# Designing a minibinder for pyridoxamine 5'-phosphate oxidase

The target is pyridoxamine 5'-phosphate oxidase from Actinomycetes.

Target sequence: MKLEILGAGECFRLLGTAELGRIAYTDEALPAVVPVNFVLHNRCIVFRTGEGGKLTAAVRNAVVAFEADDFDARARTGWSVTAVGYARVVRGSVERAELAGLGLRPWAPGKQGDFVVIVPEILQGRRIPDPGRPAVNGHSGNPLRQEQFGDRSPWRRGDG

Starting binder: MKKRLDVDIEVAGSRYRLLSIEPIPISVDPDRVAVKMTVLNSRGQVGPIQQSIPREEYEALMRR

In silico complex, binder last:
């Protein structure tokens, strides 16, 4: 098995192709992992939490890890991306309205919940290419729109 | 950079004994500092907590 180490631009591109990931965080000084539906928005990972606030409280102001992957078990190929960064809970009505337009489903029917934004600082990506199979990118429509990686300062909002 | 401590703190509504603190290279708001705290939880287990805390609180811990 030959691992390809991915650059940040490719990590962001691959994150944009996935809809399910995992957030790794600390609960009472112990590790915890939960799945989340997410979108990549402005080079940040955005997801919704459930009503009641336990996950929201645990990740508020926390440095967390996020992981997404896509593995084809038949071809034995795939990729994984891990991001480490600061998580913040979205409080402002303008930003909440913007994020509500991203198509993330509420965590439960009839429940609004919270939006959480993870700002990636460290990205690590790995790919297992199919041996003897060339990349065919560009021969089939690419369904993904890519966030341009660059020196764009996102918002300065943290919750405090 | 790592400062050894022996104080009680509260994080996310839970109480811990803070054993050490050090800054980590994660960008946060200017009024906060990203830190790794080594803590003892109520069950006697040692583990890390990585969070941003208010800069004033960080500075107070560093002055102890």
């Amino acid at each position: 098995m030959k691992l390809e180490i991915l650059g940040a631009g490719e990590c962001f591109r691959l994150l944009g192709t996935a809809e399910l990931g995992r957030i790794a965080y600390t609960d009472e000084a112990l590790p915890a992992v939960v799945p989340v539906n997410f979108v990549l928005h402005n080079r940040c990972i955005v997801f919704r939490t459930g009503e009641g606030g336990k996950l929201t409280a645990a990740v508020r102001n926390a440095v967390v890890a996020f992981e997404a992957d896509d593995f084809d078990a038949r071809a034995r190929t795939g990729w994984s991306v891990t991001a480490v960064g600061y998580a913040r809970v979205v409080r402002g009505s303008v930003e909440r309205a913007e994020l509500a337009g991203l198509g993330l489903r509420p965590w439960a029917p009839g429940k609004q919940g919270d939006f959480v934004v993870i700002v990636p600082e460290i990205l690590q990506g790995r790919r297992i290419p199919d041996p003897g199979r060339p990349a065919v990118n560009g021969h089939s429509g690419n369904p993904l729109r890519q966030e341009q990686f660059g020196d764009r300062s996102p918002w300065r909002r943290g919750d405090g | 950079m790592k400062k050894r401590l022996d104080v009680d703190i509260e994080v996310a509504g839970s109480r811990y004994r803070l054993l050490s603190i050090e800054p980590i290279p994660i960008s946060v708001d200017p009024d906060r500092v990203a830190v790794k705290m080594t803590v003892l939880n109520s069950r006697g287990q040692v583990g890390p907590i990585q969070q941003s805390i208010p800069r004033e609180e960080y500075e107070a811990l560093m002055r102890r």

All structures and outcomes here are computed predictions of the binding interface, not measurements.

## Design 1: P48F and Q50H

Problem: What happens when the binder's fourth strand takes P to F at position 48 and Q to H at position 50?

Solution: The pair is predicted to be neutral, so the starting binder remains the parent. F48 adds a backbone hydrogen bond to target A29, which proline cannot donate. H50 keeps glutamine's packing and backbone bond with target V63.

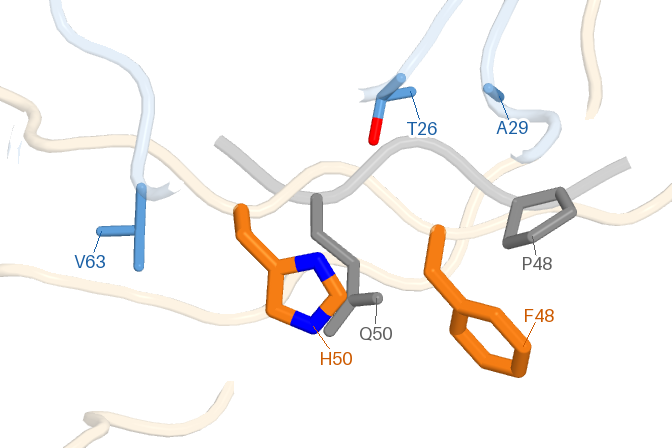
P48F and Q50H near target T26, A29 and V63, with old side chains gray, new ones orange and target residues blue. Dashes in these pictures mark polar contacts in a single prediction; the description keeps to bonds found in a majority of the models.

## Design 2: P48V

Problem: How does P to V at position 48 fare alone?

Solution: It is predicted to be tolerated, and the parent stays. V48 also bonds to the backbone of target A29, again without evident benefit.

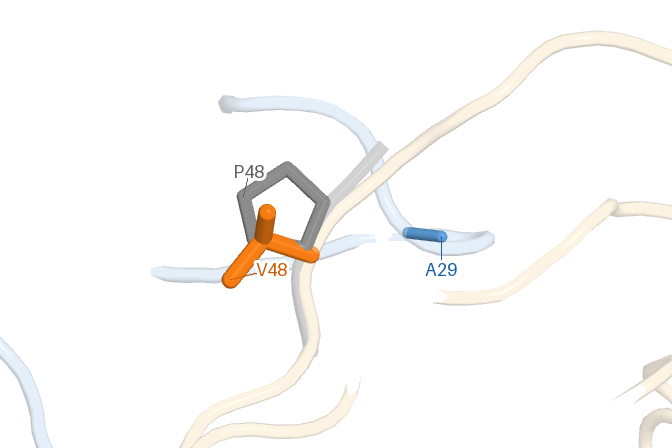
P48V beside target A29.

## Design 3: I26L and Q50K

Problem: What follows from I to L at loop position 26 with Q to K at position 50?

Solution: Predicted affinity is lower. The parent's I26 rests against target V63 and E121, and its Q50 against V63. The mutant cannot be placed reliably, and neither mutation can be singled out.

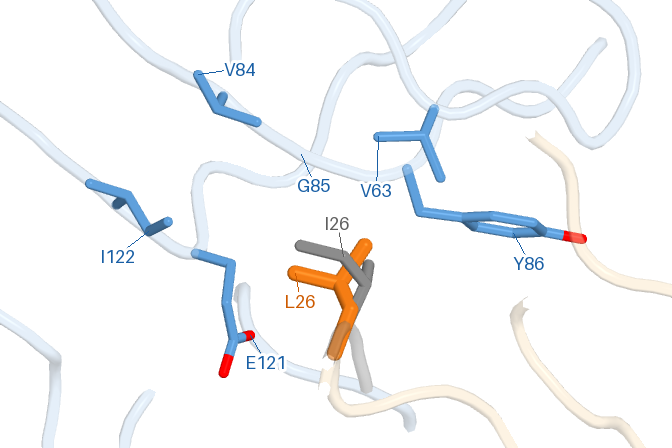
I26L near target V63, Y86 and E121.

## Design 4: Y16L

Problem: What does Y to L at position 16, in the second strand, do?

Solution: Predicted affinity is about the same, and the parent stays. L16 gives up tyrosine's packing on target E28 and A29. Binder S14 now engages E28 and binder V39 meets A29, perhaps compensating.

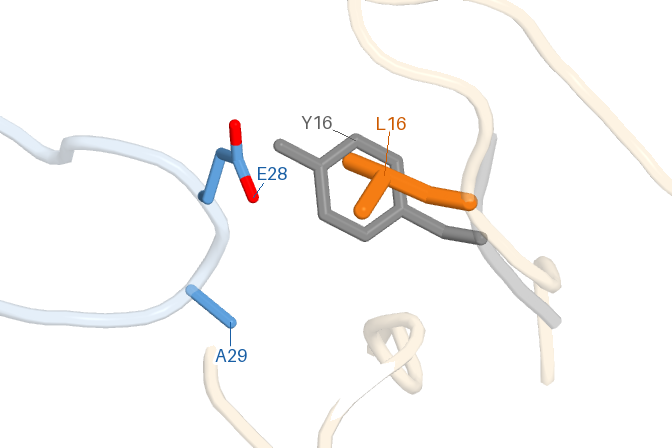
Y16L beside target E28 and A29.

## Design 5: I26T

Problem: How does the loop respond to I to T at position 26?

Solution: A large loss is predicted, and the binding pose becomes uncertain. Threonine is branched like isoleucine but smaller and polar, so it probably covers target V63 poorly.

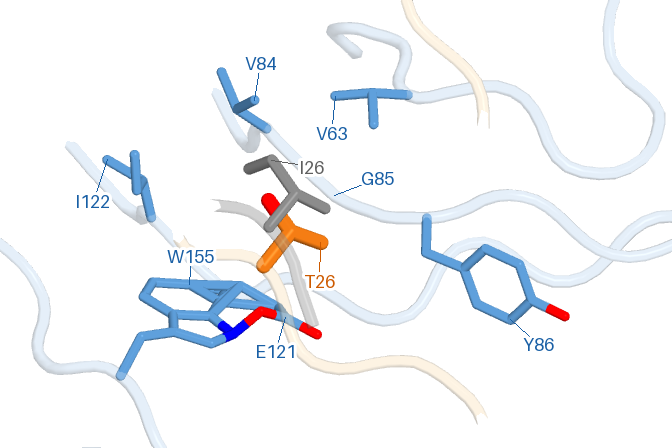
I26T near target V63, Y86 and E121.

## Design 6: I24L and I26L

Problem: What about I to L at both positions 24 and 26?

Solution: The pair is predicted to be deleterious, with no dependable pose. The parent's I24 only grazes target V63, while its I26 packs there. Both leucine designs at position 26 suffer, hinting that shape matters, though neither isolates that mutation.

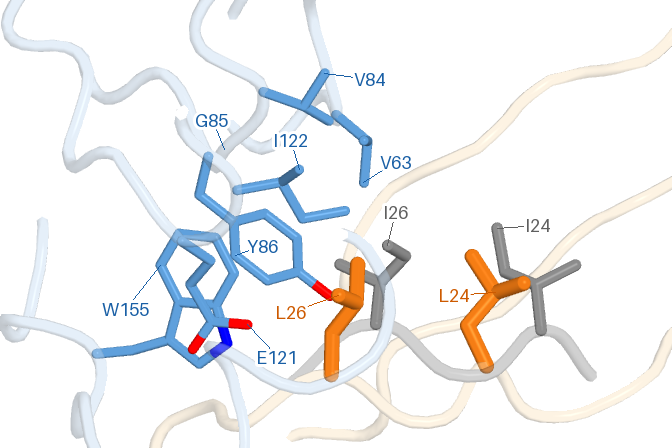
I24L and I26L near target V63, E121 and W155.

## Design 7: V28I

Problem: What comes of V to I at loop position 28?

Solution: Predicted affinity is lower. Binder V28 lies against target Y86, and an extra methyl group may crowd that fit, although the mutant's pose is too uncertain to show it.

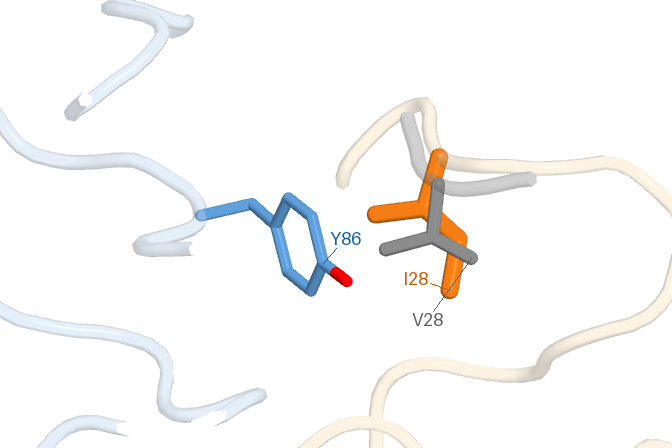
V28I beside target Y86.

## Design 8: D29N

Problem: Does D to N at loop position 29 matter?

Solution: Removing this charge is predicted to be neutral, and the parent stays. Neither side chain holds a lasting contact with the target.

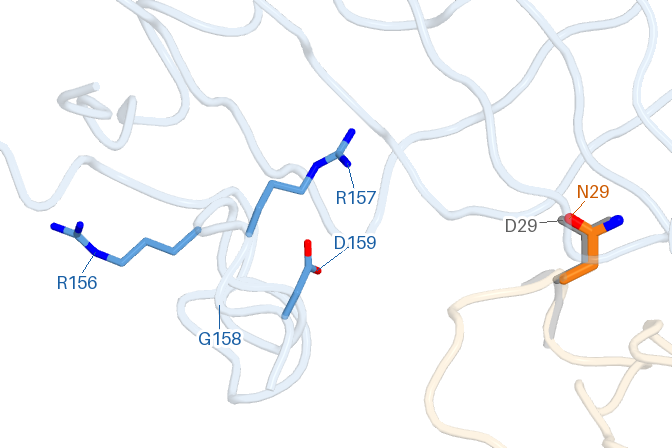
D29N with target R156, R157, G158 and D159.

## Design 9: I26N

Problem: What is the effect of I to N at position 26?

Solution: It is predicted to be very damaging, leaving no reliable pose. A polar amide is probably a poor substitute for the hydrocarbon against target V63 and E121.

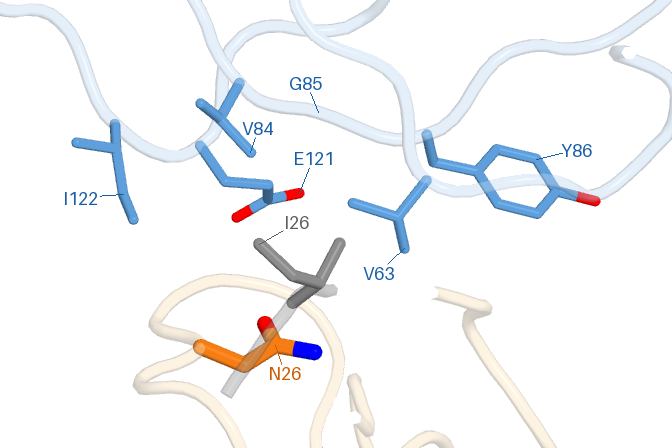
I26N near target V63, Y86 and E121.

## Design 10: S14R and Q51H

Problem: How does the binder fare with S to R at position 14 and Q to H at position 51, in its second and fourth strands?

Solution: Predicted affinity is higher, and this design becomes the parent. Where serine only brushed target E28, the long, positive R14 packs on it and forms salt bridges with target D27 and E28. H51 keeps glutamine's packing on target N61 and A62 and adds a hydrogen bond to the N61 backbone. Either mutation, or both, may be responsible.

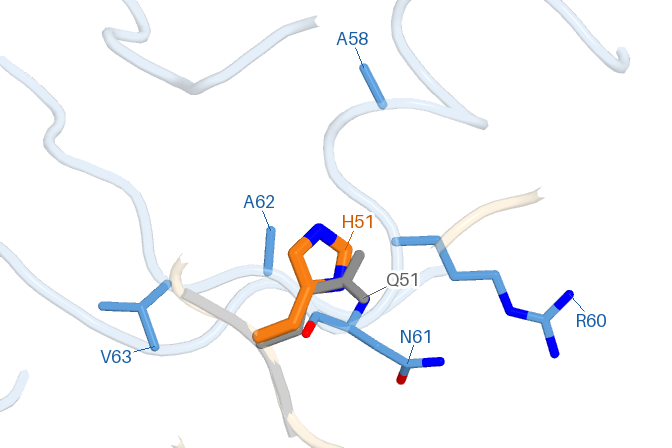
Q51H near target R60, N61 and A62, with the old binder laid onto the new pose.

## Design 11: Q50F

Problem: What does Q to F at position 50 bring?

Solution: The mutation is predicted to be beneficial and is carried forward. F50 retains the backbone bond and packing with target V63 and also reaches target T26, while binder I24 settles against V63. A large nonpolar ring plausibly covers this patch better than glutamine or the earlier histidine.

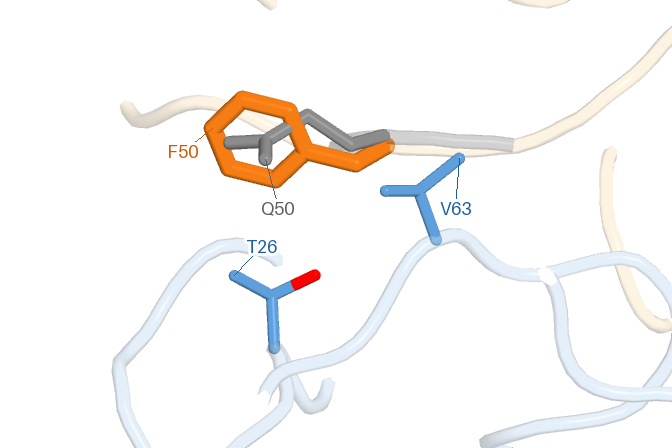
Q50F beside target T26 and V63, with the old binder laid onto the new pose.

## Design 12: I26A

Problem: What happens with I to A at position 26?

Solution: Predicted affinity is much lower. A26 scarcely reaches target V63 and E121. Since alanine is nonpolar, the site seems to need isoleucine's bulk as well as its hydrophobicity.

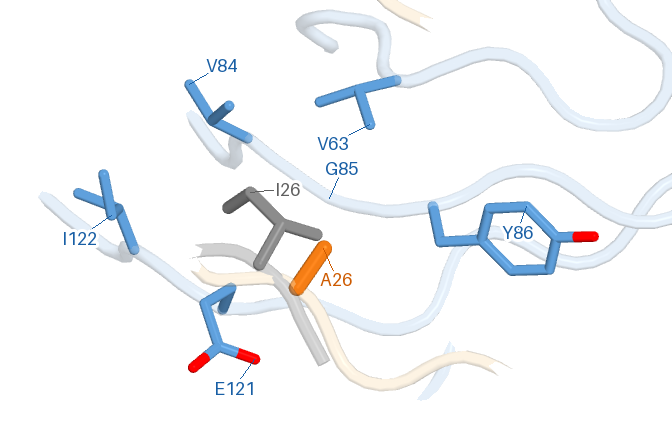
I26A near target V63, Y86 and E121.

## Design 13: Y16W and N41I

Problem: What results from Y to W at position 16 with N to I at position 41, in the third strand?

Solution: Together they give a large predicted loss. W16 packs on target E28 and A29, but I41 cannot make asparagine's hydrogen bond to the E28 backbone. Binder R14 loses its salt bridge to target D27, and binder F50 leaves target T26. New packing by binder I26 on target G85 and Y86 apparently cannot compensate. The mutations' separate effects are unknown.

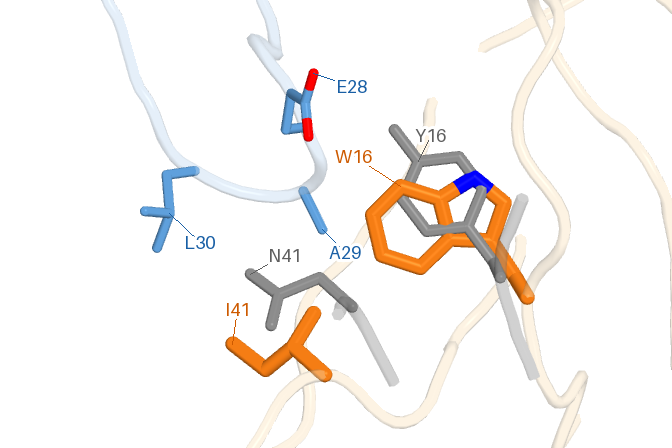
Y16W and N41I near target E28, A29 and L30.

## Design 14: P48L and S52P

Problem: How does the fourth strand take P to L at position 48 with S to P at position 52?

Solution: The combination is predicted to be strongly deleterious. L48 gains the backbone bond to target A29. P52 packs on target A62 and Y86 but loses serine's hydrogen bonds to Y86 and the target N61 backbone; binder H51 loses its N61 bond too. Earlier replacements at position 48 are tolerated, so P52, lacking a backbone NH, is the likelier cause.

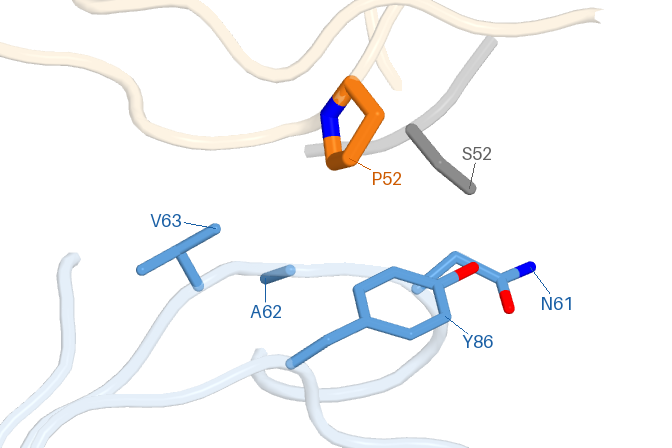
S52P near target N61, A62 and Y86.

## Design 15: D29P

Problem: What does D to P at position 29 do in the loop?

Solution: It brings a predicted gain and joins the parent. Unlike aspartate or asparagine, P29 packs on target Y86, and it may also stiffen the loop. Binder R32 now meets target N61, and binder S52 adds a bond to that residue's backbone. The gain comes despite binder R14 nearing the like-charged target K54.

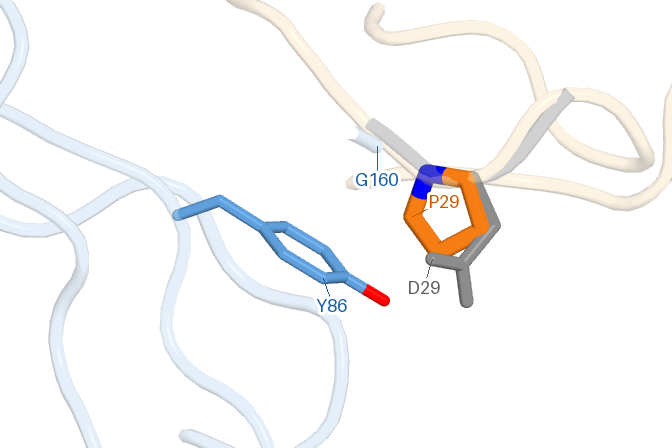
D29P with target Y86 and G160, with the old binder laid onto the new pose.

## Design 16: T38I

Problem: What follows from T to I at position 38, in the third strand?

Solution: Predicted affinity is essentially unchanged, and the parent stays. Neither residue keeps contact with the target.

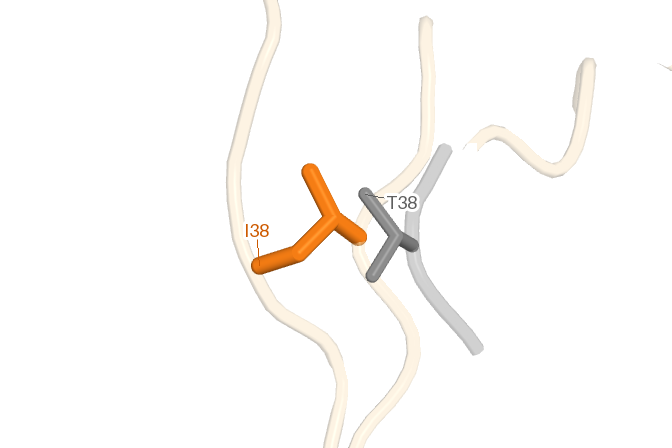
T38I, with no target residue close enough to draw.

## Design 17: V39P

Problem: How does V to P at position 39, in the same strand, fare?

Solution: It is predicted to be highly damaging. Both residues merely skim target A29, but binder R14 loses its salt bridge to target D27. Proline may distort the sheet that positions the arginine.

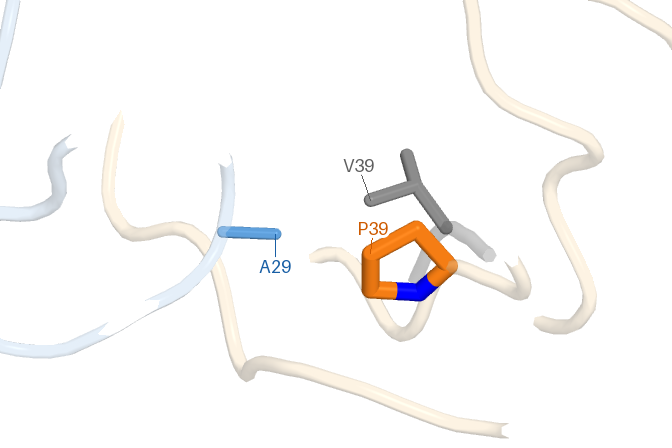
V39P beside target A29.

## Design 18: V28L

Problem: What is the result of V to L at position 28?

Solution: Predicted affinity falls sharply. L28 still packs on target Y86, but binder P29 loses that ring and binder R32 leaves target N61. As with isoleucine, extra bulk may displace the loop.

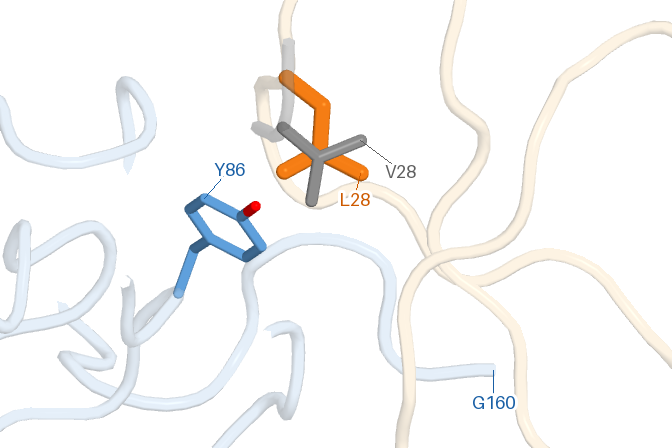
V28L with target Y86 and G160.

## The final binder

Design 15 is the best overall, with much higher predicted affinity than the start and a confidently modelled interface. It carries S to R at position 14, D to P at position 29, Q to F at position 50 and Q to H at position 51.

Final binder: MKKRLDVDIEVAGRRYRLLSIEPIPISVPPDRVAVKMTVLNSRGQVGPIFHSIPREEYEALMRR

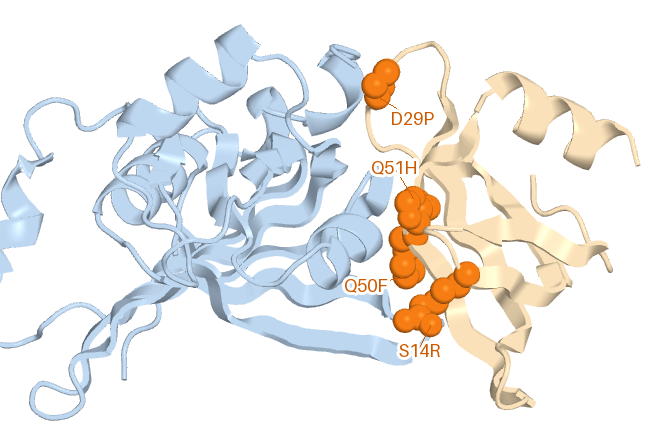
The final complex, with the target pale blue, the binder pale orange and the side chains that differ from the start as orange spheres.

## What the target wants

The predictions favor a binder strand that pairs with target N61 and V63 through the backbone at positions 50 and 52. Along it, they favor a large nonpolar ring at 50 and serine at 52, with histidine at 51 bonding to the target backbone.

In the binder's loop, they favor isoleucine at 26 against target V63 and E121, and compact valine at 28 and proline at 29 against target Y86. Binder S27 hydrogen-bonds to E121, but its role is untested.

Near acidic target D27 and E28, the favored design has arginine at 14, introduced only together with H51, and keeps a hydrogen-bonding asparagine at 41. Binder positions 38 and 48 look permissive.

The predictions argue against small or polar residues at 26, larger ones at 28, and proline at 39 or, probably, 52.